# A nanobody against a DUF3090 family protein

The target was a DUF3090 family protein from Actinomycetota, possibly a single domain of it. The site spanned a helix, including Thr44 to Arg59, and neighbouring strands and loops.

Target sequence: MGESVEFESVEFITAGAVGEPGERAFYVQAEGEGQRVALLAEKTQIRSLAQLAQELLGRAGITVTPDDLDEASQRLREPVEPWWRAGSMSLGMDDEAERFVLEVEELPEELDPAEEPGEARFWMTREQLTALAAYAAYAVEAGARETCRLCSRPIDPVEGHVCPAQNGHGPLTT

Starting nanobody: QVQLQESGGGLVQAGGSLRLSCAASGSNFIPGRMGWYRQAPGKQREFVAISLLGRTAYAGSVKGRFTISRDNAKNTVYLQMNSLEPEDTAVYYCNVRLQGQDYWGQGTQVTVSA

Structure prediction before any mutation:
């Protein structure tokens, strides 16, 4: 049985990945009301969420551009401790296209049929959704296109990459 | 209120193809969960295919022959049915889940003749 939450106005929301190339884990993460929530996702779900966000923003007259990418502000906040695995994700907006809501339901195949799935609702601004969409798209693409030749880690198109192979050894320092 | 409009059913010979469509309207949401179920006469409704935004699943009896897809710009889910067999004859129902609620279409008949 998964926990449920609704943030009427997130302080922070993002969708992306952490971890080593080839072993990255993907999440939706939000903060609000003194609480941090993470939901485990598949790479394909995060790719689809980015596309869904771009579609909904487009209905509101907003085009997501490379200038909307802000990796530093959108990076997942570690440690990432997921509540449950994301099943479905729906995205909606209010009648004035000023407020947006991400609804996530827990993946049902892990539940007793008699139990209710966890549900998460995250209300955000158009600016927050725009940043989420840009970062989610970048996070999905980074592992496939912009990996470091020396260490195979993703390269941030804005902030670059601190290569552990160049700096000797151990974890990244950034 | 969400409304579902199904289309694409009909009569087809075994081995043929059909494409079902289901458009969701009446909401400012793009649904995350959209799917297809079917019910043959005298049988219980059974799962056919589901799209969970970035995830899909199929009933074993249709895997490899049926493909679910979606067009989020139109809030529409499709079921491409290839290599149809007489056992696929049923009323096919569209299902959409939004805001914790399940919505169902009225169903569209698919009849596969030998």
């Amino acid at each position: 049985m998964g926990e449920s939450v609704e943030f009427e106005s997130v302080e922070f929301i993002t969708a992306g990945a952490v971890g080593e190339p080839g072993e990255r884990a993907f999440y939706v993460q939000a903060e609000g009301e003194g609480q941090r929530v993470a939901l485990l996702a598949e790479k394909t779900q995060i790719r689809s969420l980015a596309q869904l966000a771009q579609e909904l923003l487009g209905r509101a007259g907003i085009t997501v551009t490379p200038d909307d990418l802000d990796e530093a502000s959108q990076r997942l906040r570690e440690p990432v401790e997921p509540w449950w695995r994301a099943g479905s994700m729906s995205l909606g907006m209010d009648d004035e296209a000023e407020r947006f809501v991400l609804e996530v339901e827990e993946l049902p195949e892990e539940l007793d049929p008699a139990e209710e799935p966890g549900e998460a609702r995250f209300w955000m601004t158009r600016e927050q959704l725009t940043a989420l969409a840009a970062y989610a798209a970048y996070a999905v693409e980074a592992g496939a296109r912009e990996t470091c030749r020396l260490c195979s880690r993703p390269i941030d198109p804005v902030e670059g990459h601190v290569c552990p192979a160049q700096n000797g050894h151990g974890p990244l320092t950034t | 209120q969400v409304q579902l409009q199904e289309s694409g059913g009909g009569l087809v010979q075994a081995g043929g193809s059909l494409r079902l469509s289901c458009a969701a309207s009446g909401s400012n949401f793009i649904p995350g969960r959209m799917g297809w179920y079917r019910q043959a006469p005298g049988k219980q409704r059974e799962f056919v295919a589901i799209s969970l935004l970035g995830r899909t699943a199929y009933a074993g009896s249709v895997k490899g022959r049926f493909t679910i897809s979606r067009d989020n710009a139109k809030n529409t889910v499709y079921l491409q049915m290839n290599s149809l067999e007489p056992e696929d004859t049923a009323v096919y129902y569209c299902n959409v889940r939004l805001q914790g609620q399940d919505y169902w279409g009225q169903g569209t008949q698919v009849t596969v003749s030998a």

Residues are numbered sequentially along each chain, without an antibody numbering scheme. All structures and outcomes here were computed, and none was measured in an assay. Mutations always refer to the binder, and each trial was built on and compared with the best design so far.

## The helix and strand contacts

In trial 1, Ile30Thr/Ala57Ile appeared to impair predicted binding severely. Ile30, in CDR1, had rested against target Leu52, Glu55, Leu56 and Arg59, whereas Ala57 in CDR2 had no steady contact. The variant could not be placed reliably, possibly because the smaller, polar threonine suited that helical patch poorly.

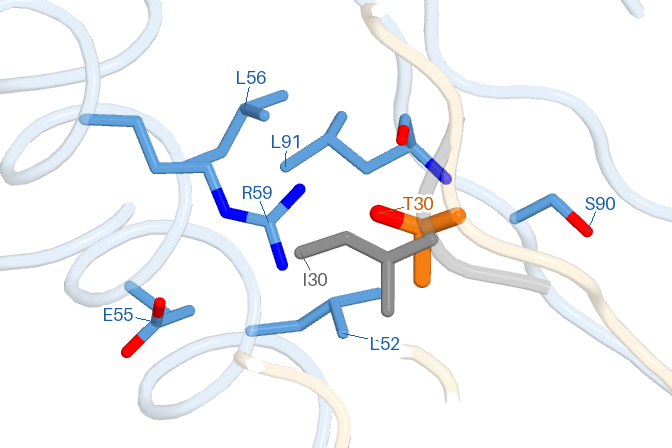
Ile30Thr overlaid on the earlier pose near target Leu52, Glu55, Leu56 and Arg59, with the old side chain gray, the new one orange and target residues blue. Here and below, any dashes link polar atoms that lie close in one sampled model; the text goes by what most predictions agree on, which may be fewer bonds.

In trial 2, Gly54Arg/Arg97Ile was predicted to be a much weaker binder. The Gly54 backbone in CDR2 had hydrogen-bonded to target Thr44, and Arg97 in CDR3 had formed a salt bridge with target Glu105. No dependable pose emerged. Crowding at the helix and loss of the charge pair were both plausible causes.

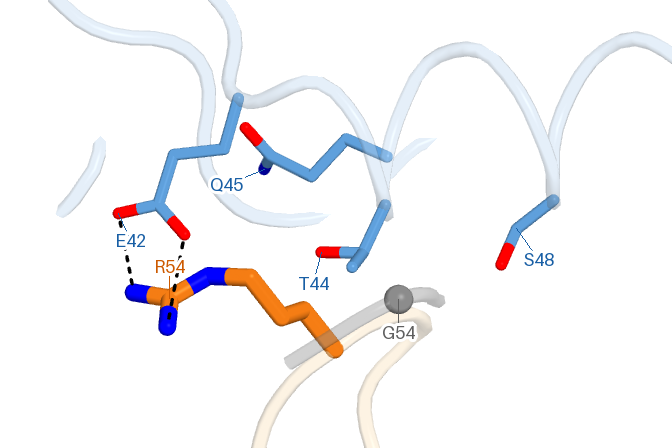
Gly54Arg beside target Glu42, Thr44, Gln45 and Ser48.

In trial 3, the Leu98Phe/Gln99Tyr variant bound more favorably in the model. Leu98 had only grazed target Ser90, but Phe98 lay across Ser90, Leu91 and Gly92. Tyr99 kept the backbone hydrogen bond to target Glu103, added one to Glu6, and packed against Val101, Arg121 and Trp123. The rings probably helped by covering more strand surface, and both were carried forward.

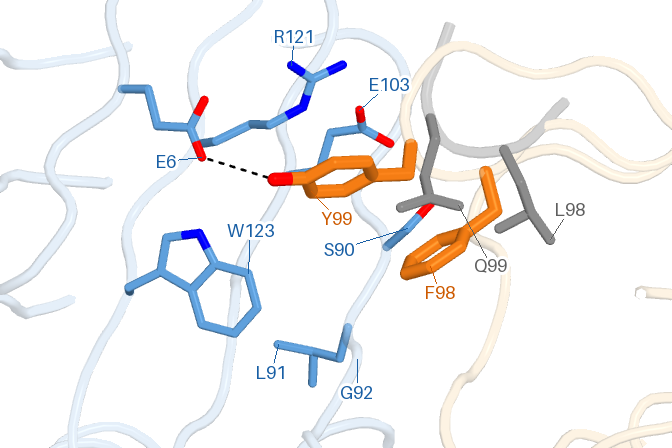
Leu98Phe and Gln99Tyr with target Glu6, Ser90, Leu91, Gly92, Glu103, Arg121 and Trp123.

In trial 4, Gly26Gln/Gly32Thr/Tyr99Val appeared to weaken modelled binding greatly. Position 26 in CDR1 stayed marginal, while Thr32 gained contacts with target Leu52 and Met89. The short Val99 still reached target Glu103 and Arg121 but lost Glu6, Val101 and Trp123. Binder Asn28 also lost its hydrogen bond to target Asp95. These losses may have outweighed the gains.

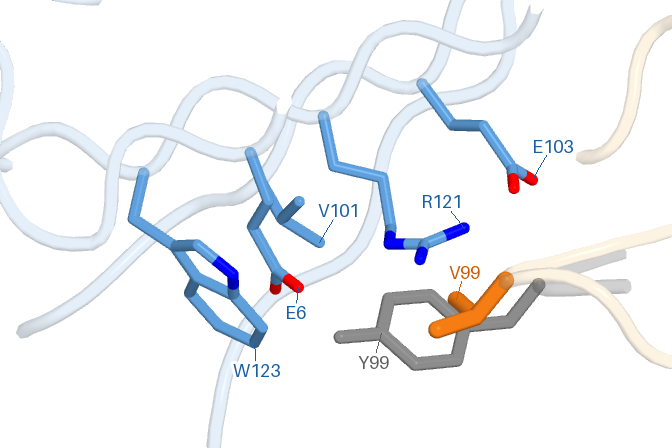
Tyr99Val with target Glu6, Val101, Glu103, Arg121 and Trp123.

## CDR2 and the flanking loops

In trial 5, Leu53Lys/Arg97Pro was a far weaker binder by prediction, and its placement was uncertain. Leu53 had sat against target Ser48, Leu52 and Met89, a largely nonpolar spot likely to resist a charge. Proline could not replace the salt bridges from Arg97 to target Glu105 and Glu119, and may also have distorted CDR3.

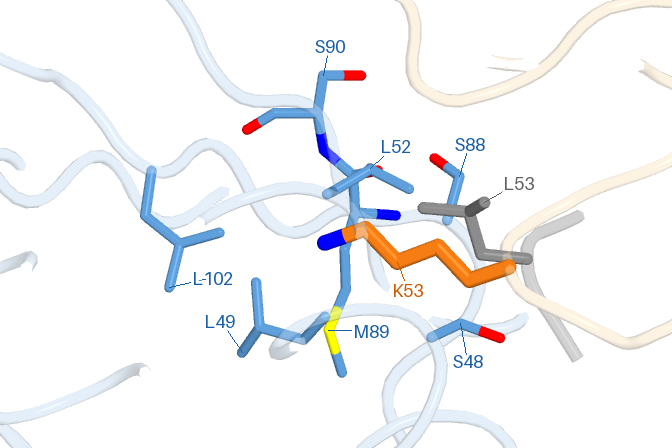
Leu53Lys overlaid on the earlier pose near target Ser48, Leu52 and Met89.

In trial 6, the Ser27Arg/Leu53Ile/Arg55Ile variant bound more favorably in the computed complex. Arg27 kept the backbone hydrogen bond to target Arg59 and packed against it despite their like charges. Ile53 held target Ser48 and Leu52 but left Met89. Ile55 met target Gln45, giving up a salt bridge with Glu42 and contact with Leu107, but also ending a close approach to the positive Arg85. Added packing and relief of that repulsion may have contributed. All three mutations were kept.

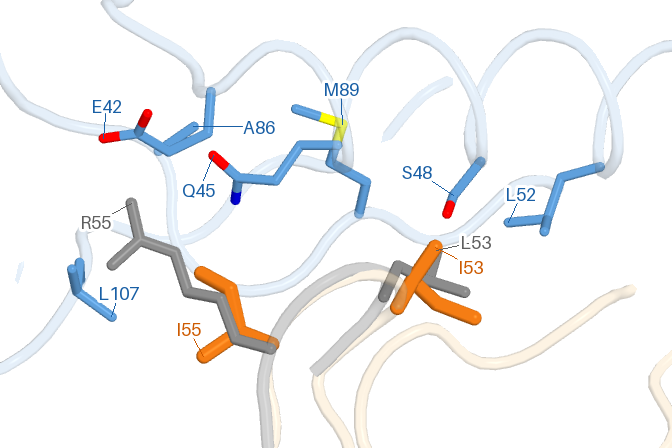
Leu53Ile and Arg55Ile with target Glu42, Gln45, Ser48, Leu52, Met89 and Leu107.

In trial 7, Phe29Met/Arg97Ser appeared to reduce predicted binding sharply, leaving no credible pose. Phe29 had been hydrogen-bonding to target Arg59 through its backbone, which methionine could in principle also do. Removal of the Arg97 salt bridges was the more obvious suspect, though it was not tested alone.

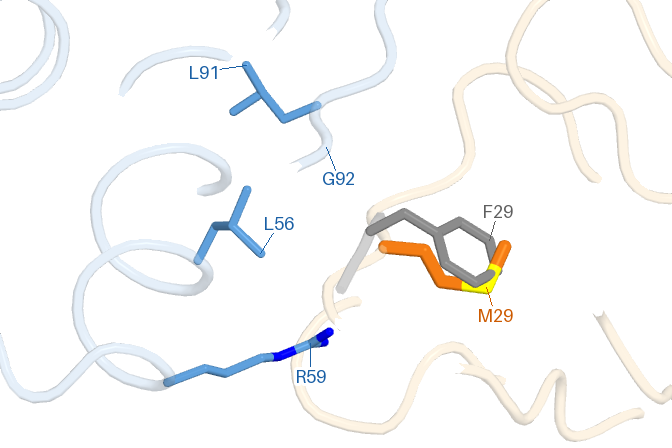
Phe29Met overlaid on the earlier pose near target Leu56, Arg59, Leu91 and Gly92.

In trial 8, Arg27Asp/Gly32Leu/Ile55Arg was computed to be a much poorer binder. Aspartate might have complemented target Arg59, but without a trustworthy pose this could not be checked. Gly32 had hydrogen-bonded to target Ser90 through its backbone, so leucine may have crowded that strand. Arg55 also restored a charge that had earlier sat near target Arg85.

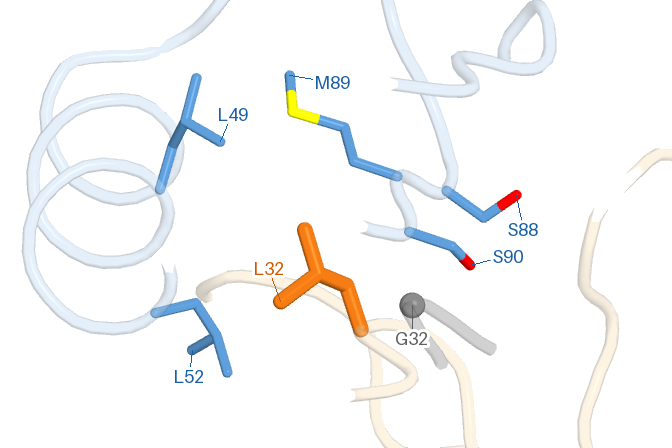
Gly32Leu with target Leu49, Leu52, Ser88, Met89 and Ser90.

## CDR3 and CDR1 along the strands

In trial 9, the Arg27Lys/Phe98His variant bound far less favorably in the model. Lys27 retained the backbone bond to target Arg59 but not the packing. His98 made no steady contact where phenylalanine had covered target Ser90 to Gly92, and neighbouring Tyr99 lost target Glu6 and Trp123. The more polar ring may have seated CDR3 less well.

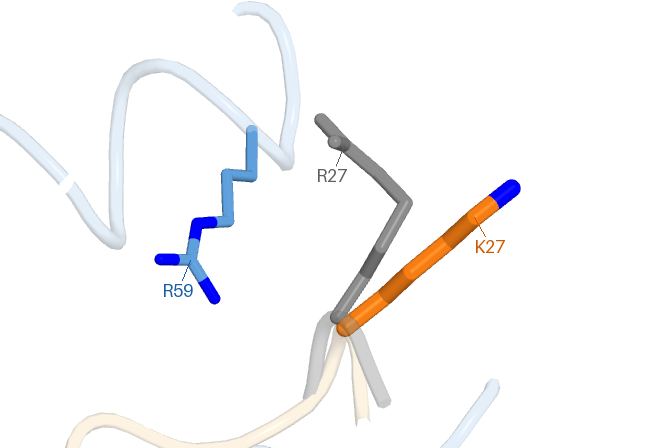
Arg27Lys beside target Arg59.

In trial 10, Tyr99Arg/Gly100Arg appeared to impair predicted binding. Arg99 formed a salt bridge with target Glu103, and Arg100 formed one with Glu119. However, both positions lost their backbone bonds to Glu103, the packing on Arg121 and Trp123 disappeared, and binder Phe98 left target Leu91 and Gly92. Exposed charge pairs apparently did not make up for that close fit.

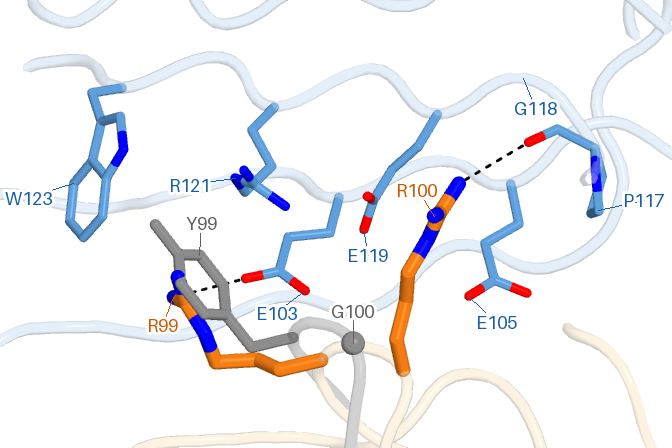
Tyr99Arg and Gly100Arg with target Glu103, Pro117, Glu119, Arg121 and Trp123.

In trial 11, Phe29Tyr/Phe98Thr was predicted to be a weaker binder. Tyr29 preserved the backbone bond to target Arg59, but Thr98 only brushed Ser90 and Glu103. Binder Tyr99 again lost target Glu6 and Trp123, and Gly100 lost its bond to Glu103. As with histidine, this suggested that Phe98 supported the rest of its loop.

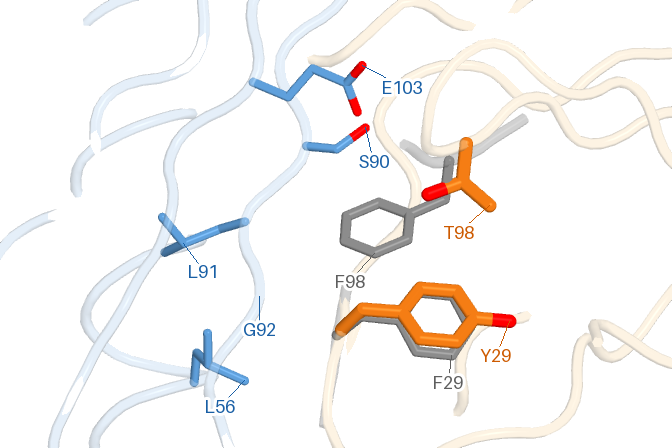
Phe29Tyr and Phe98Thr with target Leu56, Ser90, Leu91, Gly92 and Glu103.

In trial 12, the Asn28Gly/Leu52Ile variant bound less favorably in the modelled complex. Gly28 kept the backbone pairing with target Met93 but lost the packing there and the hydrogen bond to Asp95. Binder Ile52 touched target Gly87 and Ser88 just as leucine had, making the missing asparagine side chain the likelier cause.

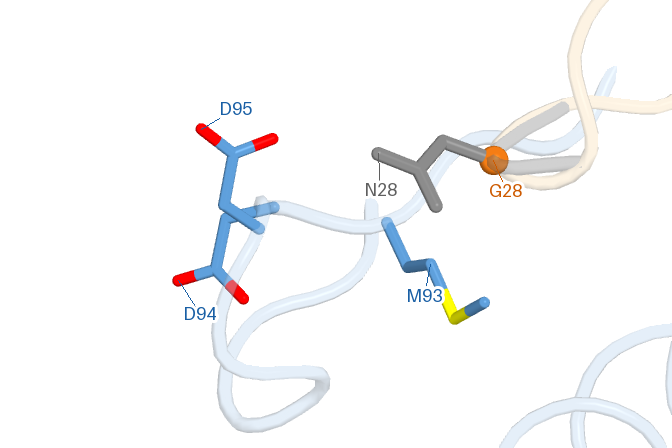
Asn28Gly with target Met93, Asp94 and Asp95.

## Both ends of the interface

In trial 13, Gly54Ala/Tyr99Met appeared to improve predicted binding. Ala54 exchanged a backbone bond to target Thr44 for packing on Thr44 and Gln45. Met99 gave up target Glu6 and Trp123 but lay against Val101, Glu103 and Arg121, with backbone bonds to the latter two. A small methyl group and a flexible nonpolar chain may each have fitted more closely. Both were carried forward.

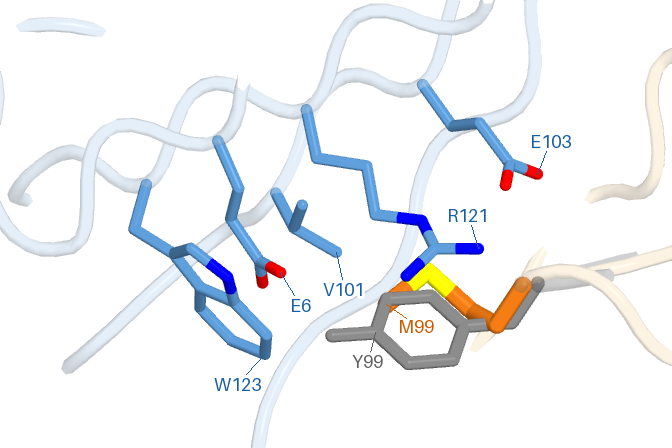
Tyr99Met with target Glu6, Val101, Glu103, Arg121 and Trp123.

In trial 14, Asn28Ile/Leu52Val was a much weaker binder by prediction. Ile28 retained the contacts with target Met93 but, like glycine, offered no side-chain hydrogen bond to Asp95. The shorter binder Val52 kept target Ser88 and lost Gly87. Elsewhere, binder Arg27 lost its bond to target Arg59 and Ala54 left Gln45, suggesting a wider shift.

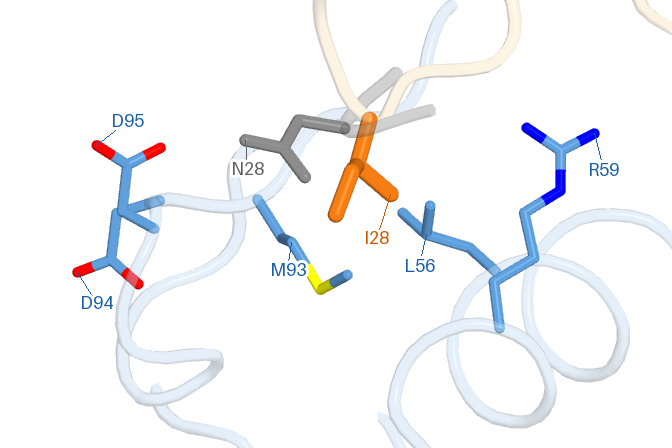
Asn28Ile with target Leu56, Arg59, Met93, Asp94 and Asp95.

In trial 15, the Ile30Ser/Met99Leu variant bound far less favorably in the model and had no reliable pose. Serine, like threonine before it, removed nonpolar bulk facing target Leu52 and Leu56. The branched Leu99 may also have fitted less well than methionine along target Val101, Glu103 and Arg121.

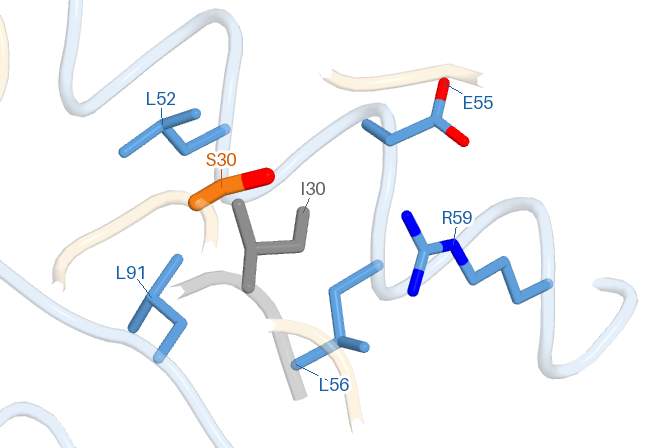
Ile30Ser overlaid on the earlier pose near target Leu52, Glu55, Leu56, Arg59 and Leu91.

## The resulting interface

The best design overall came from trial 13 and differed from the start by Ser27Arg/Leu53Ile/Gly54Ala/Arg55Ile/Leu98Phe/Gln99Met. It was predicted to bind far better than the starting nanobody, with a confidently modelled interface.

Final sequence: QVQLQESGGGLVQAGGSLRLSCAASGRNFIPGRMGWYRQAPGKQREFVAISLIAITAYAGSVKGRFTISRDNAKNTVYLQMNSLEPEDTAVYYCNVRFMGQDYWGQGTQVTVSA

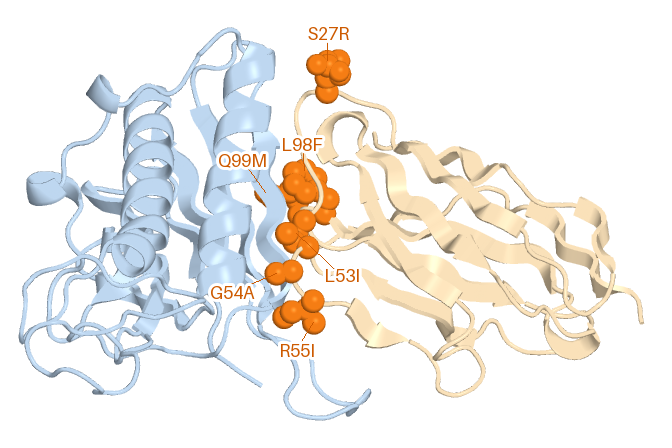
The final complex, with the target pale blue, the binder pale orange and side chains that differ from the start shown as orange spheres.

## What the predictions favored

No mutation was tested alone, so these preferences are inferences. Against the target helix, the predictions favored nonpolar Ile30 and Ile53, a small residue at binder position 54, and Arg27 alongside target Arg59. Isoleucine was preferred to arginine at binder position 55.

Along the strands and adjoining loop, they favored Asn28 reaching target Asp95, an unencumbered Gly32, and Leu52 against target Gly87 and Ser88. In CDR3, they favored Arg97 paired with target Glu105 and Glu119, Phe98 over Ser90 and Leu91, and methionine or tyrosine at position 99, followed by Gly100.

The changes to avoid were small polar residues at binder positions 30 and 98, histidine at 98, added bulk at 32, and replacement of Asn28 or Arg97. New positive charges at 53, 54, 99 or 100 also accompanied poorer predicted binding, even where they formed salt bridges.